The target is a PadR N-terminal domain-containing transcription regulator.

Target sequence: MTLNRKFFLGFIRIHILHKASQGEIYGVQMIKELENHGYEVSPGTMYPILHALEREGFLKSRKENVQGKIRKYYRITGKGQKILTESRKKVSELTREIMV

Starting antibody Fv, numbered sequentially along each chain: VH: EVQLVESGGGLVQPGGSLRLSCAASGFTVSTYRMHWVRQAPGKGLEWVASIDPSGGSTSYADSVKGRFTISADTSKNTAYLQMNSLRAEDTAVYYCARGESPLEDLEYYGGFAYWGQGTLVTVSS VL: DIQMTQSPSSLSASVGDRVTITCRASQSELINVAWYQQKPGKAPKLLIYSDDTLQSGVPSRFSGSRSGTDFTLTISSLQPEDFATYYCQQDRLSSGTFGQGTKVEIK

The predicted pose of the binder on its target:
Amino acid sequence: MTLNRKFFLGFIRIHILHKASQGEIYGVQMIKELENHGYEVSPGTMYPILHALEREGFLKSRKENVQGKIRKYYRITGKGQKILTESRKKVSELTREIMV
Amino acid sequence: EVQLVESGGGLVQPGGSLRLSCAASGFTVSTYRMHWVRQAPGKGLEWVASIDPSGGSTSYADSVKGRFTISADTSKNTAYLQMNSLRAEDTAVYYCARGESPLEDLEYYGGFAYWGQGTLVTVSS
Amino acid sequence: DIQMTQSPSSLSASVGDRVTITCRASQSELINVAWYQQKPGKAPKLLIYSDDTLQSGVPSRFSGSRSGTDFTLTISSLQPEDFATYYCQQDRLSSGTFGQGTKVEIK
């Protein structure tokens, strides 16, 4: 049962880094993006992932006041880009192995 | 102080229409996802609809799709539920509730902490 | 359309009893759950969000937990004011499906 959560969290981390490489992202945006890819994710699951990716040095955030509320925008770091590139290679290899 | 006040409930015949209002204070309705939740007499809670504060995107329960429309008016700080083609099974107390904000900083979020006191809709001939 | 299966539908317990209410969510283990208390004639009151986080002002005898897609609300020592109906809710950005409810009656 809990193995399924751990599997999807890995894919979600790759999705987040990919979107962050294209421009700044924020939590609600990522929840909506993931829903479009078939991932039903609660905010209480998404925000800890973003926090962990920043703590690990893959993302860097800034805060902005938007309509009276604070929004954290995340940008990919050099370390984040490096791990994304390696992850793409591994995903490509895995796809070739199991999608036959 | 965050408050939500529903109004517009009443008696309506099957096939009729009614518009519910949810007047908000203590926050700007355009910065939070607003929800409608209903409860038929003696029954449980049923989520009905929500509206995305920023993009106007809406979501509906299957039981009301095509008949109900949620909207918001920022100038009046009010959310609305337009109910058309009403049926007996739509009889319920209708609550509005404040959901997640796309603009808030990242703590654990979830659940509806703020509710109105509800407005009764009775659909009867 | 994902359903929350909540059990039991009702229970009777004495003051001081430990009470547990369970909820099974959808197939998605990435979804969190909230828990509500509702007394007759009142709007629901949020107790627990994000599976196990206690809402401000809620007594510490209430707690939540999860195992995969199974969620539990626990009242460690039932008080007279705790007789009410309890609901779980699947937490999604754009919606929030409720369980059927559990009526807790004091013996």

All structures and effects on binding described here are computed, and none has been tested experimentally.

## Variant 1: light 28 and 30

Light Ser28 to Thr and Leu30 to Val alter CDR-L1. Ser28 hydrogen-bonds to the backbone of target Glu40, while Leu30 nestles among target Phe8, Leu9, Ile12 and Val41, its backbone bonding to Ser42 and Thr45. The variant ranks far below the starting design and has no reliable pose. Valine may be too short for this hydrophobic patch, though Thr28 could share the blame.

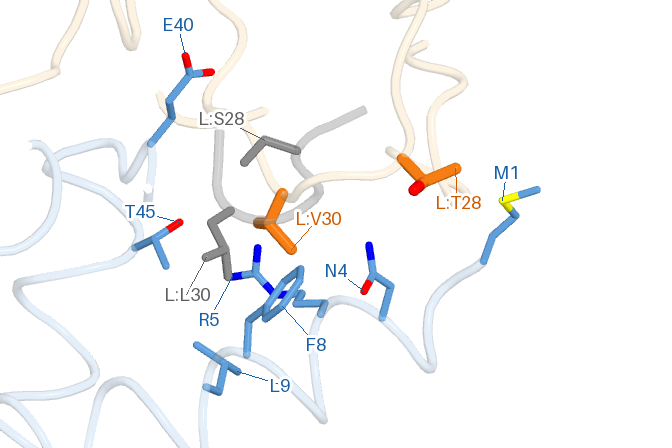
Light Ser28 to Thr and Leu30 to Val near target Phe8, Leu9 and Glu40, with old side chains gray, new ones orange and target residues blue. In every panel, a dashed line is a polar contact in that particular model; the description keeps to bonds found in a majority of the models.

## Variant 2: heavy 107, light 28

Heavy Glu107 to Met replaces a residue with no steady target contact, and light Ser28 to Asn changes the partner of target Glu40. Predicted affinity decreases sharply. The model settles on no binding mode, and the contacts do not reveal which mutation matters.

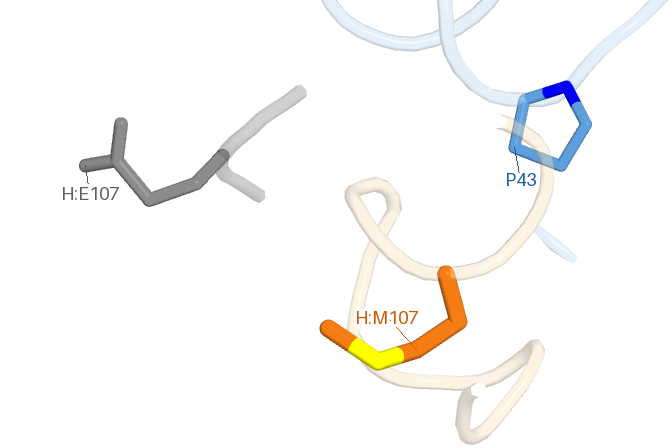
Heavy Glu107 to Met near target Pro43.

## Variant 3: light 27 and 31

Light Gln27 to Glu adds charge at a position without lasting contact, while light Ile31 to Val shortens a side chain lying against target Glu40 and Val41. The pair is predicted to be very damaging, leaving the pose uncertain. Lost packing or repulsion from Glu40 could be responsible.

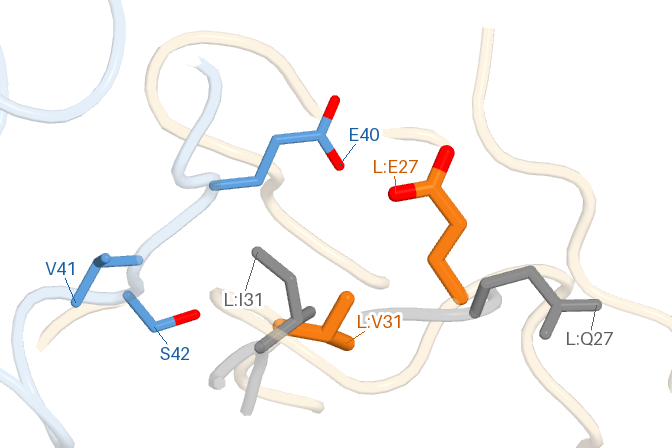
Light Gln27 to Glu and Ile31 to Val near target Glu40, Val41 and Ser42.

## Variant 4: heavy 106, light 30

Heavy Leu106 to Met changes a contact with target His51, and light Leu30 to Tyr puts a ring at the hydrophobic patch. This ranks much worse, without a dependable pose. Tyrosine may be too bulky, although its effect is not isolated.

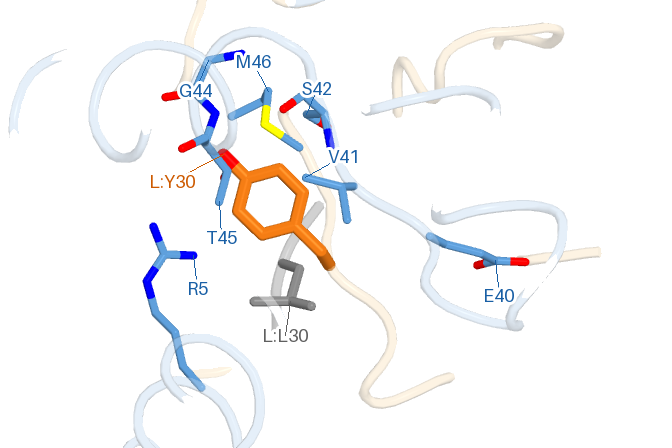
Light Leu30 to Tyr near target Arg5, Val41 and Thr45.

## Variant 5: heavy 106

Heavy Leu106 to His alone alters the residue resting on target His51. It is predicted to be tolerated, ranking about level, and is not kept. The histidine only grazes target Tyr47, so the His51 contact appears dispensable.

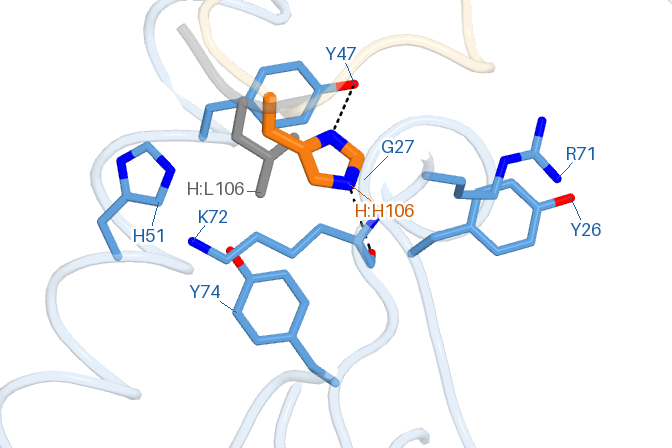
Heavy Leu106 to His near target Tyr47 and His51.

## Variant 6: heavy 103

Heavy Leu103 to Val trims a CDR-H3 side chain that lies against target Val66, Gln67 and Lys69. This is expected to hurt badly, and no convincing complex emerges. Valine's shorter reach, or its branching next to the backbone, may not suit this loop.

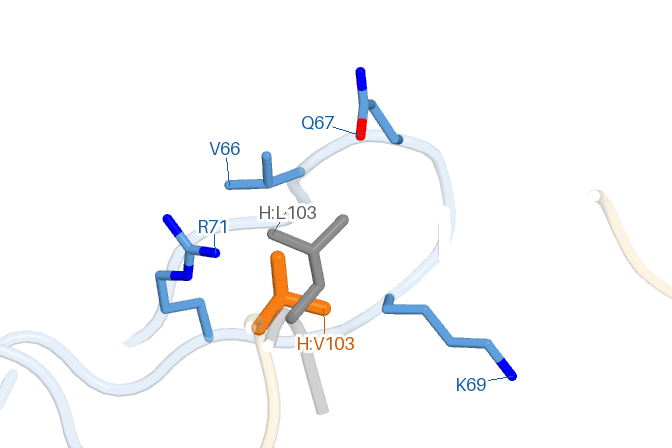
Heavy Leu103 to Val near target Val66, Gln67 and Lys69.

## Variant 7: heavy 106, light 31

Heavy Leu106 to Ile, at target His51, accompanies light Ile31 to Arg, at target Glu40 and Val41. The variant falls far behind the running best, with its placement unresolved. Since heavy 106 accepts histidine, the loss of light Ile31's compact hydrophobic contact is the likelier cause.

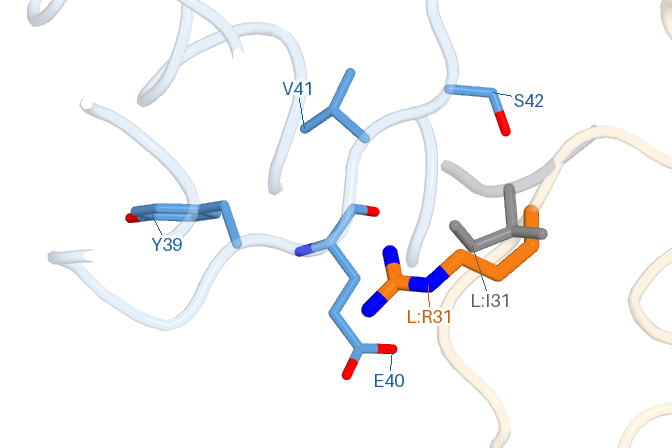
Light Ile31 to Arg near target Glu40 and Val41.

## Variant 8: light 28 and 32

Light Ser28 to Lys changes the bond to target Glu40, and light Asn32 to Trp replaces a residue that touches target Gly44 and hydrogen-bonds to Ser42 and Thr45. Predicted affinity decreases, and the pose is unreliable. Tryptophan probably cannot reproduce asparagine's close polar fit, though Lys28 may contribute.

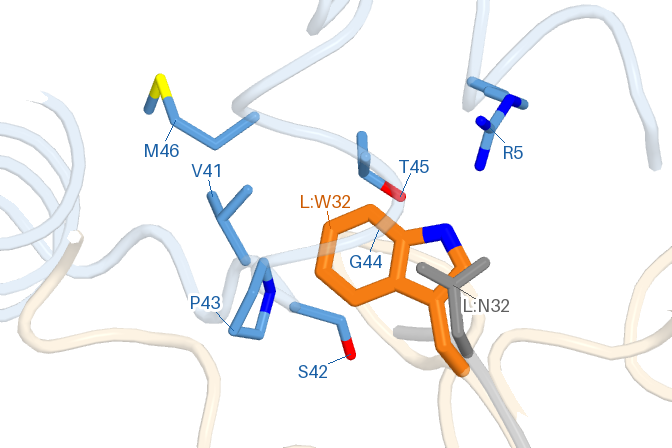
Light Asn32 to Trp near target Ser42, Gly44 and Thr45.

## Variant 9: heavy 31 and 101, light 94

The mutations are heavy Thr31 to Lys, heavy Ser101 to Asn and light Ser94 to His. Thr31 contacts target Gln67, Ser101 brushes target Lys69, and Ser94 has no steady partner. The ranking hardly moves, so the starting design remains the running best. Among the new residues, only His94 makes even a glancing contact, with target Lys32. Target Lys69 trades heavy Tyr32 for a salt bridge with heavy Asp52, and heavy Pro102 loses its bond to target Arg71, changes that may offset each other.

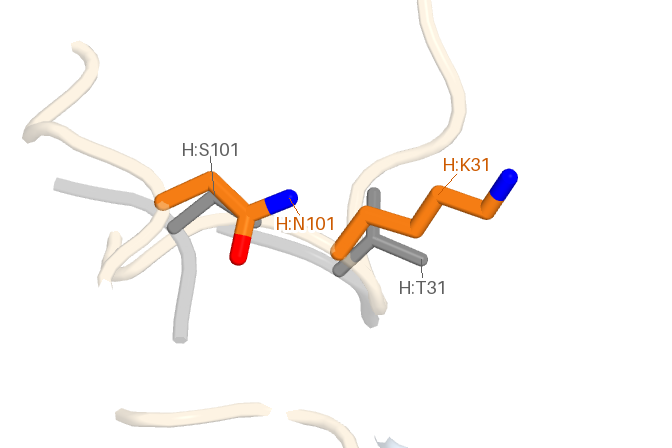
Heavy Thr31 to Lys and Ser101 to Asn, with no target residue close enough to draw.

## Variant 10: light 91

Light Asp91 to Glu lengthens a CDR-L3 residue whose backbone bonds to target Ser42. The mutation is predicted to be advantageous and gives a new running best. The bond persists, while light Glu29 gains contacts with target Thr2 and Leu3, and light Thr69 with Thr2. Glu91 itself finds no new partner, so the benefit may be indirect.

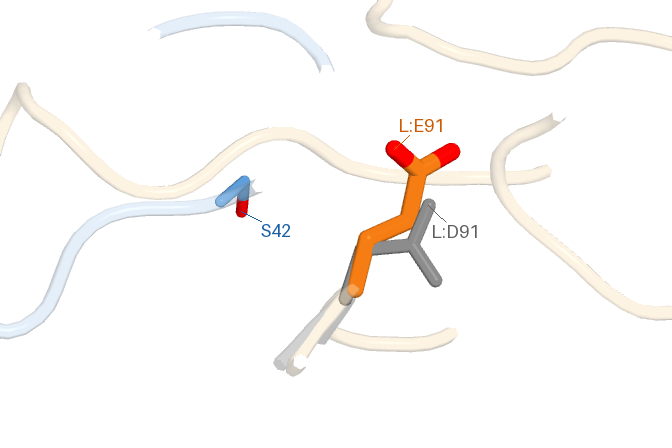
Light Asp91 to Glu beside target Ser42.

## Variant 11: heavy 108, light 30

Heavy Tyr108 to Trp enlarges a ring resting on target Pro43, Gly44 and Tyr47. Light Leu30 to Asn makes polar a residue now surrounded by target Phe8, Ile12, Tyr39 and Val41. Together they rank far worse, with no trustworthy pose. Burying an amide among these side chains is probably costly, and the larger ring may add strain.

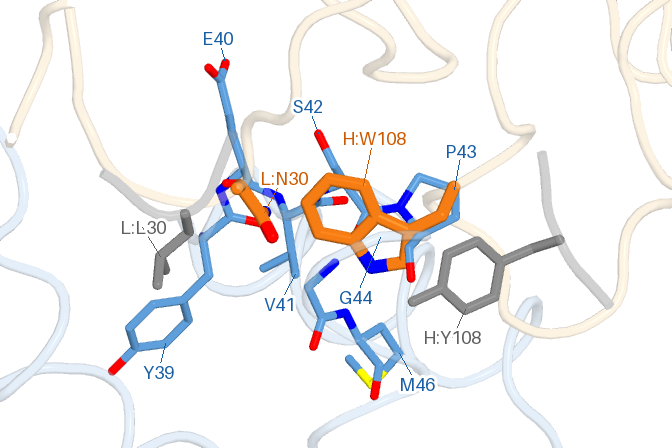
Heavy Tyr108 to Trp and light Leu30 to Asn near target Val41, Pro43 and Gly44.

## Variant 12: light 29

Light Glu29 to Arg reverses the charge of a residue that runs along target Thr2 through Arg5 and hydrogen-bonds to Arg5. A large loss of affinity is predicted, and the docking becomes uncertain. A long, positive side chain plausibly crowds or repels Arg5.

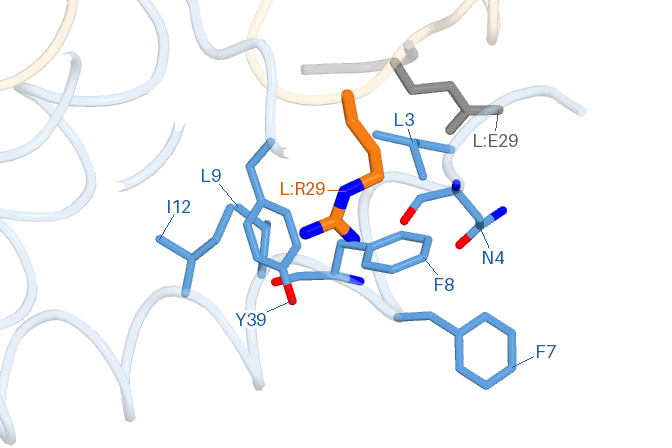
Light Glu29 to Arg near target Leu3, Asn4 and Phe8.

## Variant 13: heavy 31, light 30

Heavy Thr31 to Ile alters a faint contact with target Lys69, alongside light Leu30 to Asn at the hydrophobic patch. The combination is expected to hurt severely and yields no clear pose. Heavy 31 accepts lysine in variant 9, which points to Asn30, the mutation shared with variant 11.

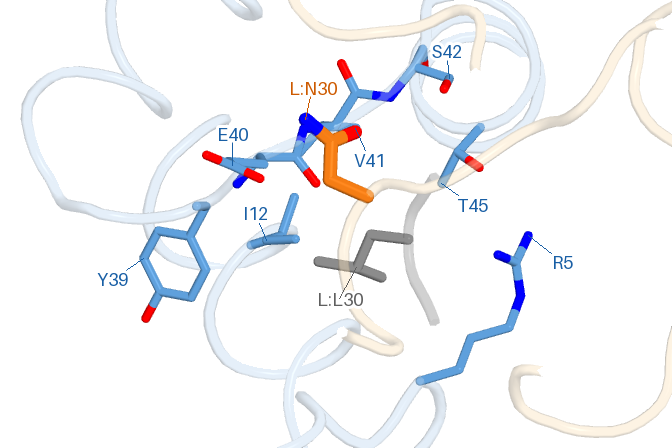
Light Leu30 to Asn near target Ile12, Tyr39 and Val41.

## Variant 14: heavy 55 and 103

Heavy Gly55 to Glu adds an acid at a CDR-H2 position with no steady contact. Heavy Leu103 to Arg replaces a residue that now only skims target Gln67, Ile70 and Arg71. Predicted affinity increases, and both mutations join light Glu91 in the running best. Glu55 forms salt bridges with target Lys32 and Arg71, while Arg103 just brushes Ile70. Heavy Ser54 gains a hydrogen bond to target Lys69, and heavy Glu104 a backbone bond to Ile70. Charge pairing is a plausible explanation, though the two mutations are not separated.

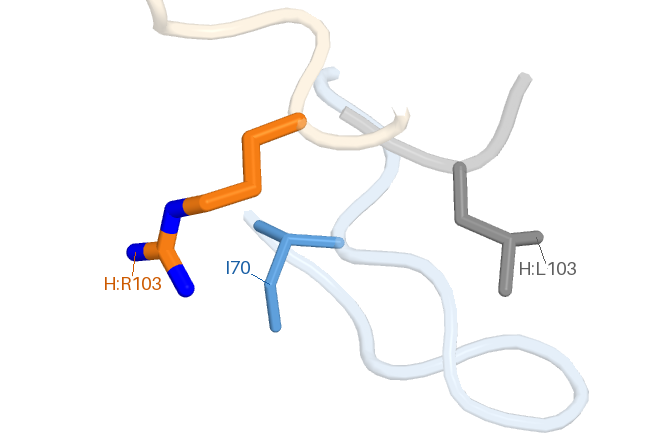
Heavy Leu103 to Arg beside target Ile70.

## Variant 15: heavy 102 and 104, light 32

Heavy Pro102 to Ile, heavy Glu104 to Tyr and light Asn32 to Lys come together. Pro102 grazes target Ile70, Glu104 bonds to target Gly27, Tyr47, Ile70 and Arg71, and Asn32 bonds to target Ser42 and Thr45. The set is predicted to be highly damaging, with no credible pose. Disrupting the polar network of either Glu104 or Asn32 could account for it.

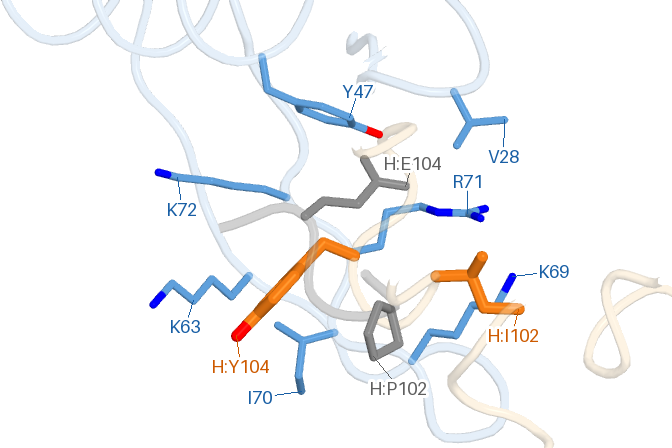
Heavy Pro102 to Ile and Glu104 to Tyr near target Tyr47, Ile70 and Arg71.

## Variant 16: heavy 102 and 109, light 29

Heavy Pro102 to Phe changes the slight contact with target Ile70. Heavy Tyr109 to Arg removes a ring touching target Pro43, Gly44, Tyr47 and His51, and light Glu29 to Thr shortens the partner of target Asn4 and Arg5. The variant ranks better, and all three are kept. Phe102 lies against target Lys69 and forms a backbone hydrogen bond with Ile70, perhaps because it supplies the amide hydrogen that proline lacks. Arg109 has no steady contact, and Thr29 only skims target Arg5 and Glu40. Heavy Tyr108 picks up target Pro43 and Gly44, and heavy Glu55 pairs with Lys69. No single mutation can be credited.

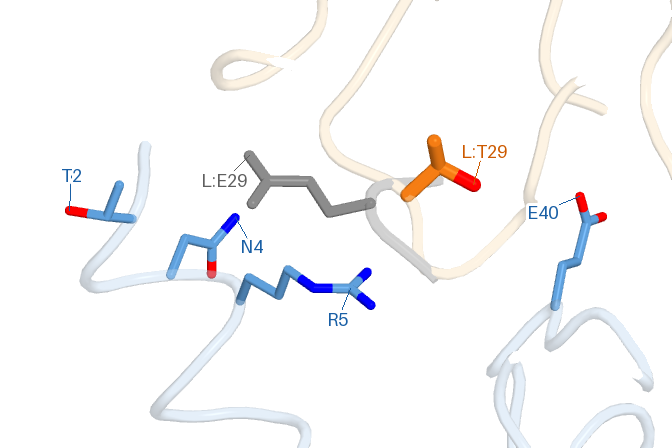
Light Glu29 to Thr near target Arg5 and Glu40.

## The resulting design

Variant 16 is the overall best, ranking far above the start with a confidently predicted interface. It carries heavy Glu55, Phe102, Arg103 and Arg109, and light Thr29 and Glu91.

Its sequence: VH: EVQLVESGGGLVQPGGSLRLSCAASGFTVSTYRMHWVRQAPGKGLEWVASIDPSEGSTSYADSVKGRFTISADTSKNTAYLQMNSLRAEDTAVYYCARGESFREDLEYRGGFAYWGQGTLVTVSS VL: DIQMTQSPSSLSASVGDRVTITCRASQSTLINVAWYQQKPGKAPKLLIYSDDTLQSGVPSRFSGSRSGTDFTLTISSLQPEDFATYYCQQERLSSGTFGQGTKVEIK

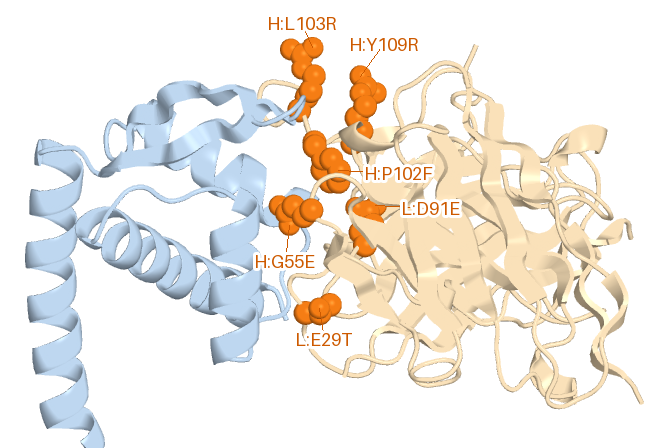
The whole final complex, with the target pale blue, the binder pale orange and side chains that differ from the start as orange spheres.

## What this target wants

The predictions favor a light chain that places Leu30 among target Phe8, Leu9, Ile12 and Val41, Ile31 against Glu40 and Val41, and a small polar Asn32 at Ser42 and Thr45. Every variant changing these positions ranks worse, though always with another mutation present. Light Arg92 pairs with target Glu40, light Leu93 covers target Val28, Ile31 and Lys32, and light 91 does better as glutamate than aspartate.

On the heavy chain, the models favor acids facing the target's basic strand: Asp52 and Glu55 at Lys69, and Glu104 at Arg71. Heavy Phe102 and Glu104 bond to the backbone of target Ile70, while heavy Tyr108 covers target Pro43, Gly44 and Tyr47. The clearest things to avoid are arginine at light 29 and valine at heavy 103, each predicted to be very damaging on its own.